User: How can a binder cover a sheet where aromatic and aliphatic side chains lie among acidic and polar groups? My target is S-adenosylmethionine decarboxylase proenzyme from Aquificota, and the binder is a 63-residue minibinder with two helices.

Target: MAKTLGVHIVADFYGCDSEILKSADKMAEVFEGAVKHANLNKLSSYYHQFEPFGATGVVVISESHLSFHTWPEHGYVAIDVYTCGDHENAFKAFDYIVEKLKPEKIEKEVHFRGVVNEEEEVTFCASVG

Starting binder: SSDEDEDVFKAAFEKLFKKFDKAYKEAYEKNPSLEEIKEIDAKFREALLRVVRKVHEFLRSNS

Predicted structure:
């Protein structure tokens, strides 16, 4: 069975509480919590508050990143959870985010990286770690 | 130094987020559909990944 080097969860959340989505601080709390819950090794994070509301952010971890972009007037969040380590940690982080944002609907793609000849993706995960 | 490195990465993410902020505001002025929003967002997801890759390349070269 082929080994995979990483997991990239690409998700669209619908019907989230707009009050959470409006605030970079509240979204940061969710994503910082997800990193701690999943035992990921945070290197740095960067968040941006849109005016009048809305947010984007990234948490850089030793094995790639998590990110979000909110569109509060639609209750929509674009979410990435990308790890190159233990696959369970990606899902732990993702499930934590789902619990905190409580979307009414999720569209999710799960990509396994590192063995199946996507040269750029294999190089990225191998380079991280 | 780690302070100089952090400042460079912060600047790169801030530049990207400012571009997204501008695109976000321009999109909302046009009352966009959800599909149009997702297209804008897909472009910024790809750009973000490129910045993340550069950050990791730099960190490995200095570890």
């Amino acid at each position: 069975m082929a080994k995979t080097l990483g997991v990239h969860i690409v998700a669209d959340f619908y019907g989230c509480d707009s009050e959470i989505l409006k605030s970079a601080d509240k979204m940061a709390e969710v994503f910082e919590g997800a990193v701690k819950h999943a035992n990921l090794n945070k290197l740095s994070s960067y968040y941006h508050q849109f005016e009048p509301f809305g947010a984007t952010g990234v948490v850089v971890i030793s094995e790639s990143h998590l990110s979000f972009h909110t569109w509060p007037e639609h209750g929509y969040v674009a979410i990435d959870v990308y790890t190159c380590g233990d696959h369970e940690n990606a899902f732990k982080a993702f499930d934590y985010i789902v619990e905190k944002l409580k979307p009414e609907k999720i569209e999710k793609e799960v990509h396994f990286r590192g063995v199946v000849n996507e040269e750029e993706e294999v190089t990225f995960c191998a380079s991280v770690g | 130094s780690s302070d100089e490195d952090e400042d460079v990465f912060k600047a790169a993410f801030e530049k990207l987020f400012k571009k997204f902020d501008k695109a976000y505001k321009e999109a909302y002025e046009k009352n966009p559909s959800l599909e149009e929003i997702k297209e804008i967002d897909a472009k910024f997801r790809e750009a973000l990944l490129r910045v993340v890759r550069k950050v990791h390349e730099f960190l490995r070269s200095n570890s």

Model: It has to bury the greasy surface while giving any polar groups it covers a replacement for water. All structures and binding outcomes here are computed rather than measured.

User: What happens with Y24F in helix 1, plus D41S and R45F in helix 2?

Model: Predicted binding is reduced. R45 forms salt bridges with target D12 and D80 and hydrogen bonds to the target backbone, whereas phenylalanine only packs there. Y24F removes a hydrogen bond to the backbone of target F53, while S41 gains one to target W71. The polar losses may outweigh that gain.

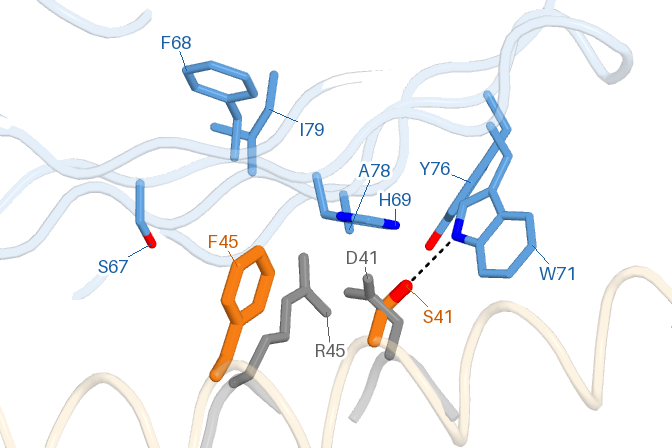
R45F and D41S near target S67, W71 and A78, with old side chains gray, new ones orange and target residues blue. In every panel, a dashed line is a polar contact in that particular model; the text follows the consensus of the predictions, so the two can differ.

User: What about L34I, early in helix 2?

Model: Predicted binding is unchanged. Isoleucine keeps leucine's contacts with target Y14 and Y76 but loses H74, apparently at little cost. The starting design remains the current lead.

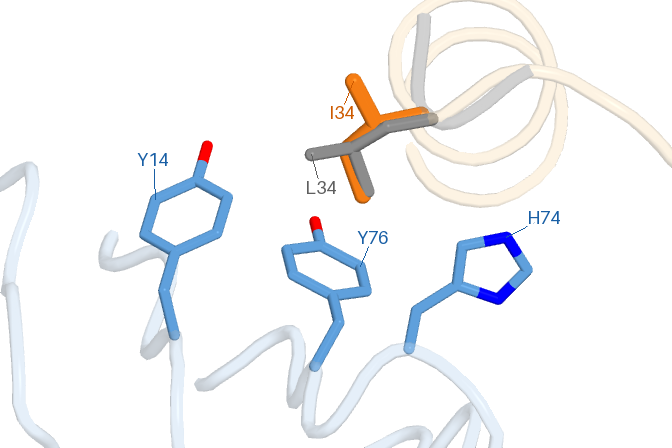
L34I beside target Y14, H74 and Y76.

User: And F20L, Y24I and K25V, all in helix 1?

Model: This variant is predicted to bind more weakly. Position 20 loses target W71, position 24 loses its backbone hydrogen bond, and position 25 gives up a glancing contact with target E51. Smaller side chains may cover this aromatic patch less well, though their separate effects are unknown.

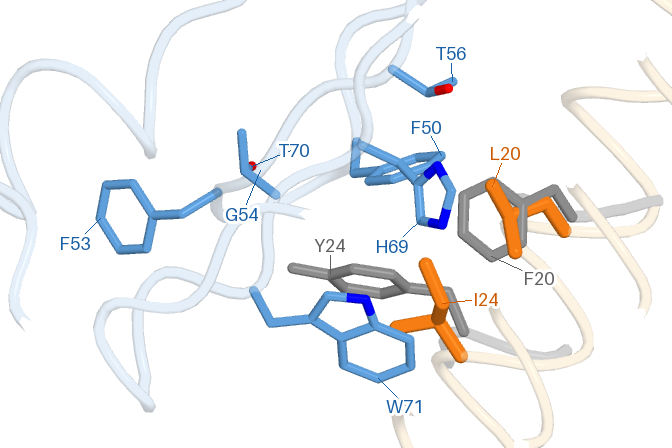
Y24I and F20L among target F50, F53, H69 and W71.

User: How do F20T, R45Y and L59M fare?

Model: Predicted affinity decreases sharply. Threonine gives up nearly all of F20's packing. Y45 hydrogen bonds to target H8 and D80 but cannot replace arginine's salt bridges. Position 59, late in helix 2, loses only a faint contact with target L43, so the other two substitutions are likelier causes.

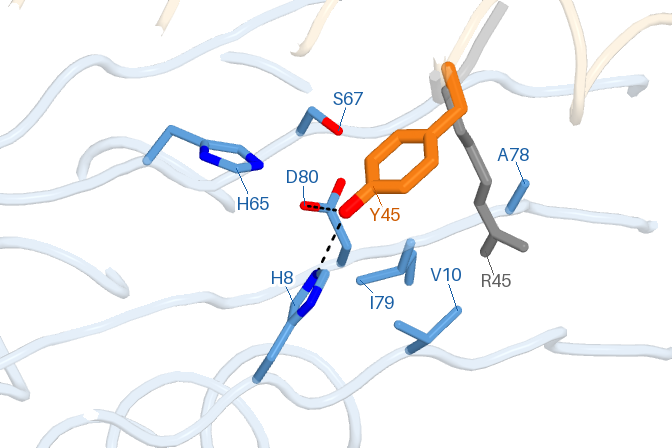
R45Y near target H8, V10 and D80.

User: What does L48Q do in the middle of helix 2?

Model: It is predicted to be harmful. Glutamine still lies against target V58 and adds a hydrogen bond to S67, but binder F20 loses some packing and binder R53 loses a salt bridge. The new bond may not repay the cost of burying an amide.

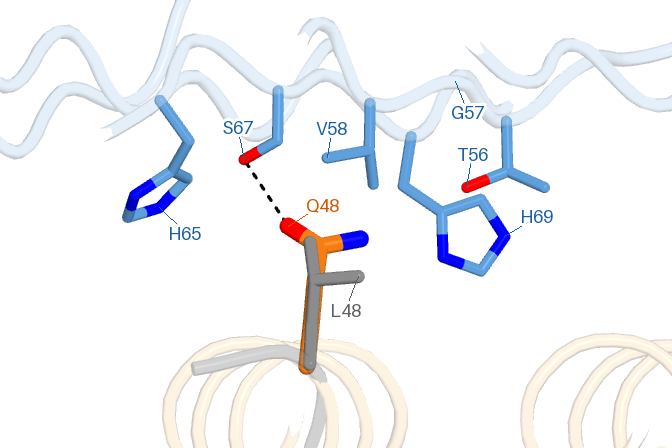
L48Q beside target V58 and S67.

User: Suppose helix 2 carries K38N, R53E and R60K.

Model: The modelled interaction gets weaker. N38 hydrogen bonds to target Y76 but lacks lysine's salt bridges to target D12 and E107. E53 loses target E121 and F124, while position 60 shifts from target S127 to V128. Removing positive charge opposite these acids probably contributes.

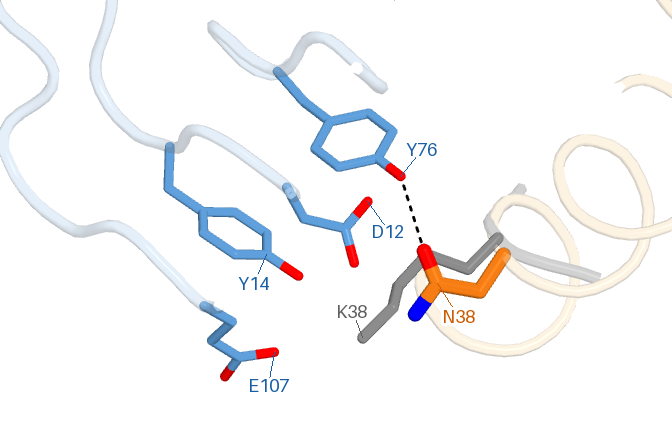
K38N near target D12, Y14, Y76 and E107.

User: What about F17T and F20T, with I37L in helix 2?

Model: Predicted binding is greatly reduced. F17 spreads across target Y46 to H48 and T56 to V58, whereas threonine reaches only H48. T20 just grazes target F50, and L37 loses isoleucine's hold on target W71, H74 and Y76. Lost hydrophobic packing on both helices is the likely cause.

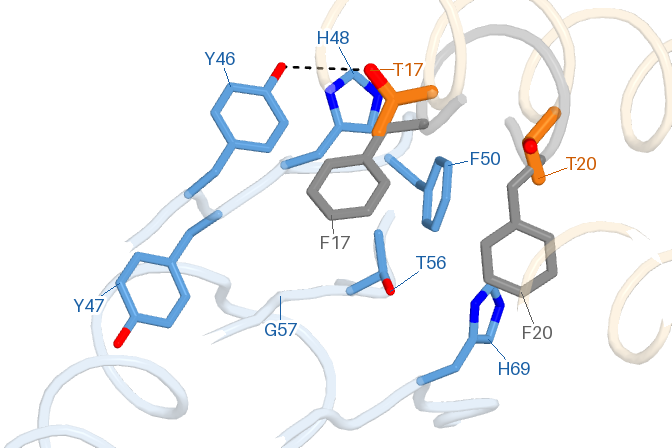
F17T and F20T facing target Y46, H48, F50 and T56.

User: And F20I and R45M, with H56F late in helix 2?

Model: Predicted affinity decreases. I20 keeps only target F50, and M45 touches target V10 and D80 without pairing charges. F56 still packs but cannot make histidine's hydrogen bonds to the backbone of target I61 and S64. Packing seems a poor exchange for these polar contacts.

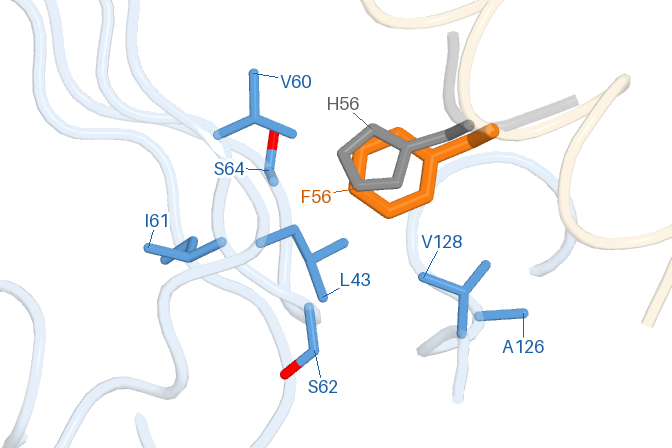
H56F near target V60, I61, S62 and S64.

User: What does Y28I do at the end of helix 1?

Model: Predicted binding is improved, and this variant becomes the current lead. Tyrosine rests against target W71 and E73, while isoleucine touches only W71. A compact hydrophobic group may suit that spot, but the contacts alone do not explain the gain.

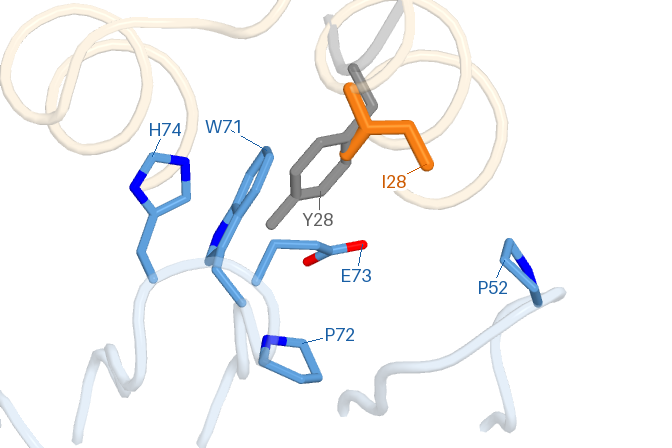
Y28I beside target W71 and E73.

User: With I28 carried forward, how does R45W fare?

Model: The modelled interaction gets much weaker. Tryptophan lies against target V10 and D80, but arginine's salt bridges and its hydrogen bonds to the backbone of target A11 and I79 disappear. This lone substitution suggests that a bulky neutral ring suits the acidic patch poorly.

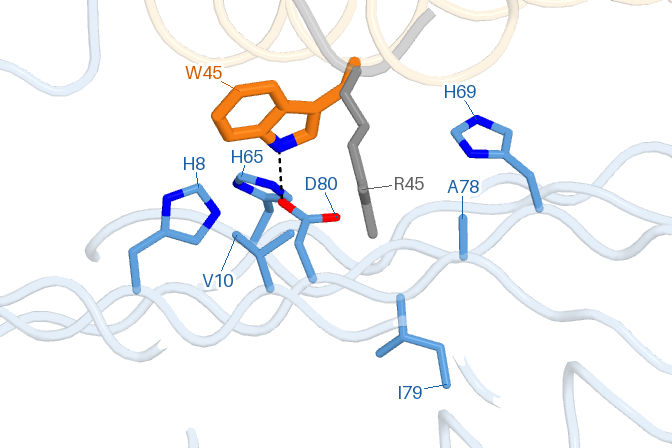
R45W near target V10, I79 and D80.

User: And D41Y?

Model: It is predicted to bind more weakly. Tyrosine reaches target H69 but gives up aspartate's hydrogen bond to target W71. Binder Y24 also loses W71, and binder P32 its backbone bond to target H74, so the ring may crowd its neighbours.

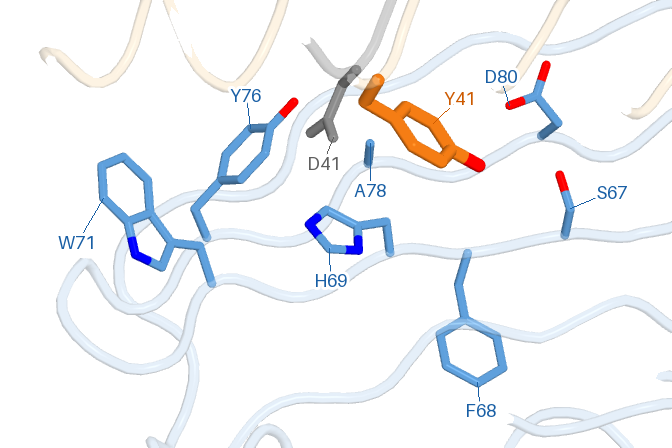
D41Y among target H69, W71 and A78.

User: What about L49K, H56Q and L59V along helix 2?

Model: Predicted binding is reduced. Lysine loses leucine's contact with target Y82. Q56 preserves the backbone hydrogen bonds but no longer rests against target S62 or F124, and position 59 stays marginal. Thinner packing is a plausible reason.

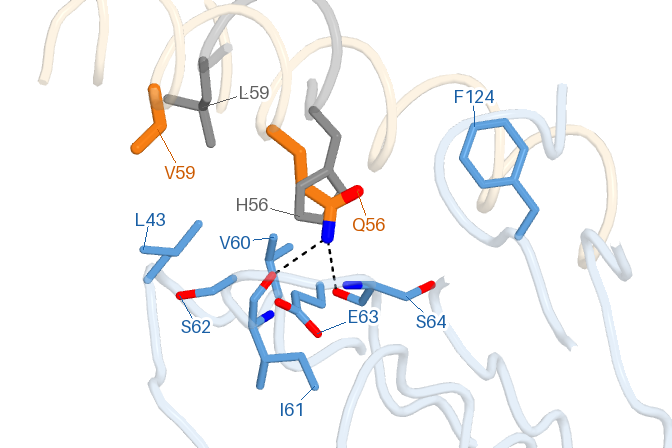
H56Q and L59V near target L43, I61, S64 and F124.

User: What if D21F in helix 1 accompanies Y24F and R45F?

Model: Predicted affinity decreases steeply. All three rings pack, but position 21 loses its hydrogen bond to target H48, position 24 its bonds to target F53 and E73, and position 45 its salt bridges and backbone bonds. The target's polar groups are probably left poorly satisfied.

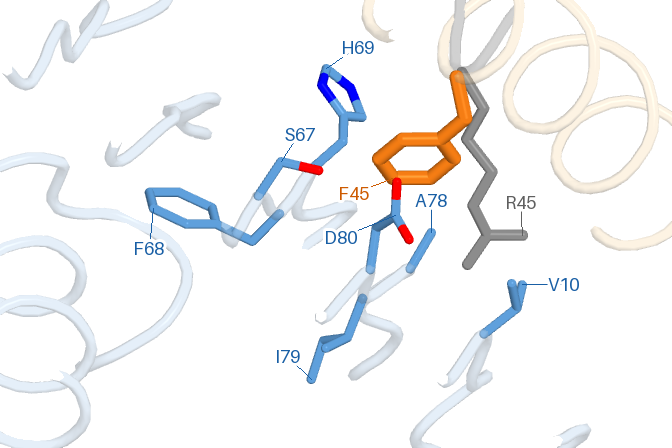
R45F beside target S67, F68, A78 and D80.

User: How about F9I in helix 1, with D41S and L48K?

Model: This variant is predicted to bind more tightly and becomes the current lead. K48 keeps leucine's contact with target V58, adds S67, and hydrogen bonds to target T56 and the backbone of G57 and F68. I9 settles against target Y46, which phenylalanine only brushes, and S41 retains the bond to target W71. Lysine may reach acceptors that glutamine does not, although no variant isolates its contribution.

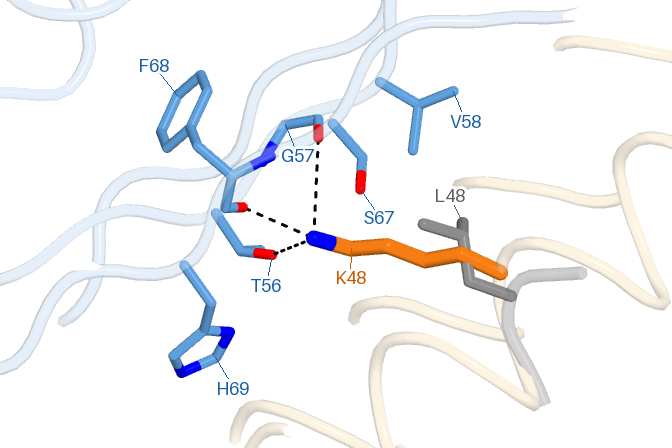
L48K among target T56, G57, V58 and F68.

User: What does L34I do in this new background?

Model: It is predicted to be harmless, with no clear gain. Both isomers touch target Y14 and Y76, and the current lead keeps leucine.

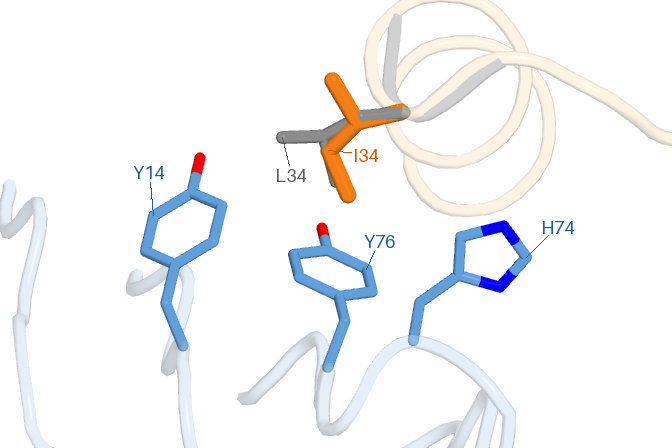
L34I near target Y14, H74 and Y76.

User: And S33G, in the loop between the helices?

Model: Predicted binding is unchanged, so serine stays. Neither residue makes a lasting target contact, and the packing shifts at binder L34, H56 and L59 have little apparent net effect.

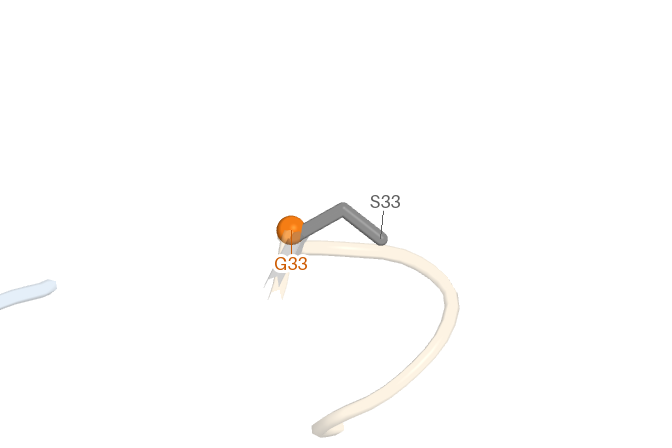
S33G, with no target residue close enough to draw.

User: Does the charge reversal K43E in helix 2 matter?

Model: Predicted affinity stays about the same, and lysine is retained. Neither side chain engages the target, which probably explains the tolerance.

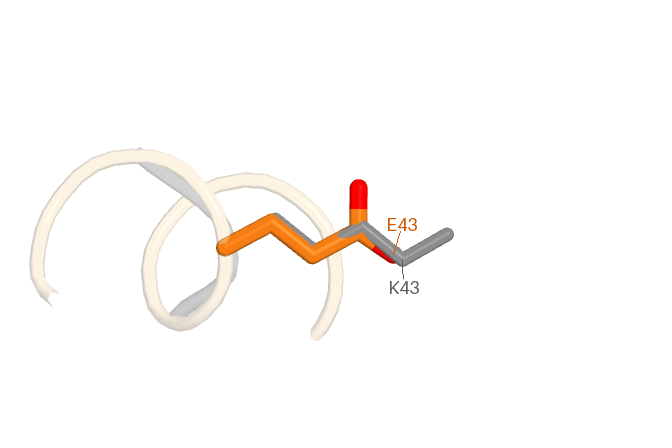
K43E, with no target residue within drawing range.

User: What about F20A?

Model: The modelled interaction is about as strong, and the current lead stands. Here F20 touches only target F50, which alanine also reaches. The ring seems dispensable in this background, which cautions against blaming position 20 for the earlier combined losses.

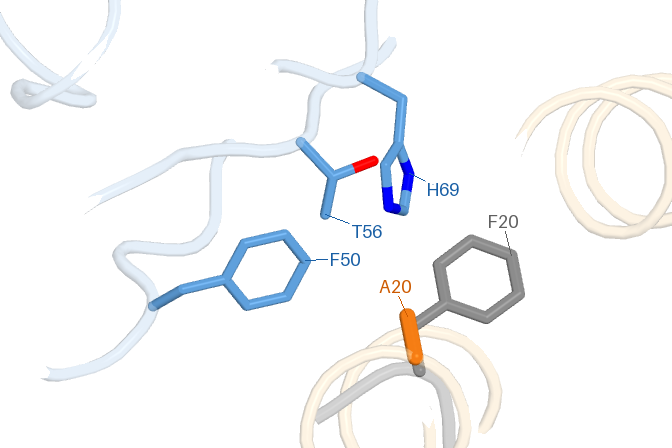
F20A near target F50, T56 and H69.

User: Which design comes out best overall?

Model: The variant carrying F9I, Y28I, D41S and L48K. It is predicted to bind far more tightly than the start, with a confidently modelled interface.

Final binder: SSDEDEDVIKAAFEKLFKKFDKAYKEAIEKNPSLEEIKEISAKFREAKLRVVRKVHEFLRSNS

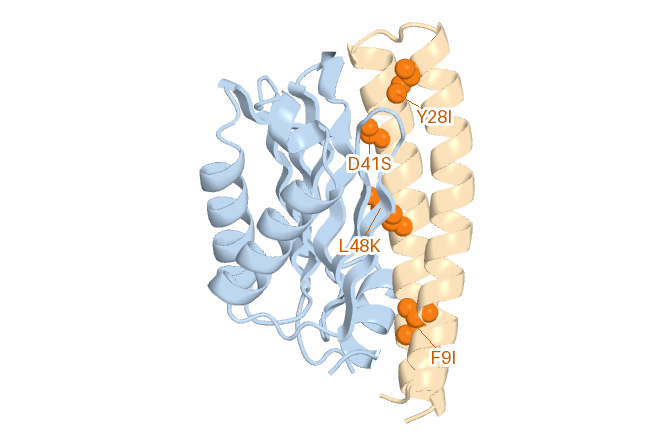
The final complex, with the target pale blue, the binder pale orange and side chains that differ from the start as orange spheres.

User: So what does this target want from a binder?

Model: The predictions favor hydrophobic packing interspersed with well-placed polar groups. Binder F13 and F17 cover the sheet around target Y46 and V58, binder I28 and I37 meet target W71, and binder L49 meets target Y82. Hydrogen bonds come from binder D21, Y24 and H56, a small polar residue at 41, and lysine at 48, though much of that evidence comes from combined substitutions.

They also favor positive side chains at binder 38, 45 and 53, facing the target's acids. Every variant replacing R45 has lower predicted affinity, although the final model shows it only packing against target V10 and D80, so salt bridges may not be the whole explanation.

Binder positions 33, 34 and 43 tolerate the substitutions tried, as does 20 with alanine in the final background. The predictions argue against aromatic rings at 41 or 45, glutamine at 48, and combinations that strip away central packing or trade polar partners for hydrophobic bulk.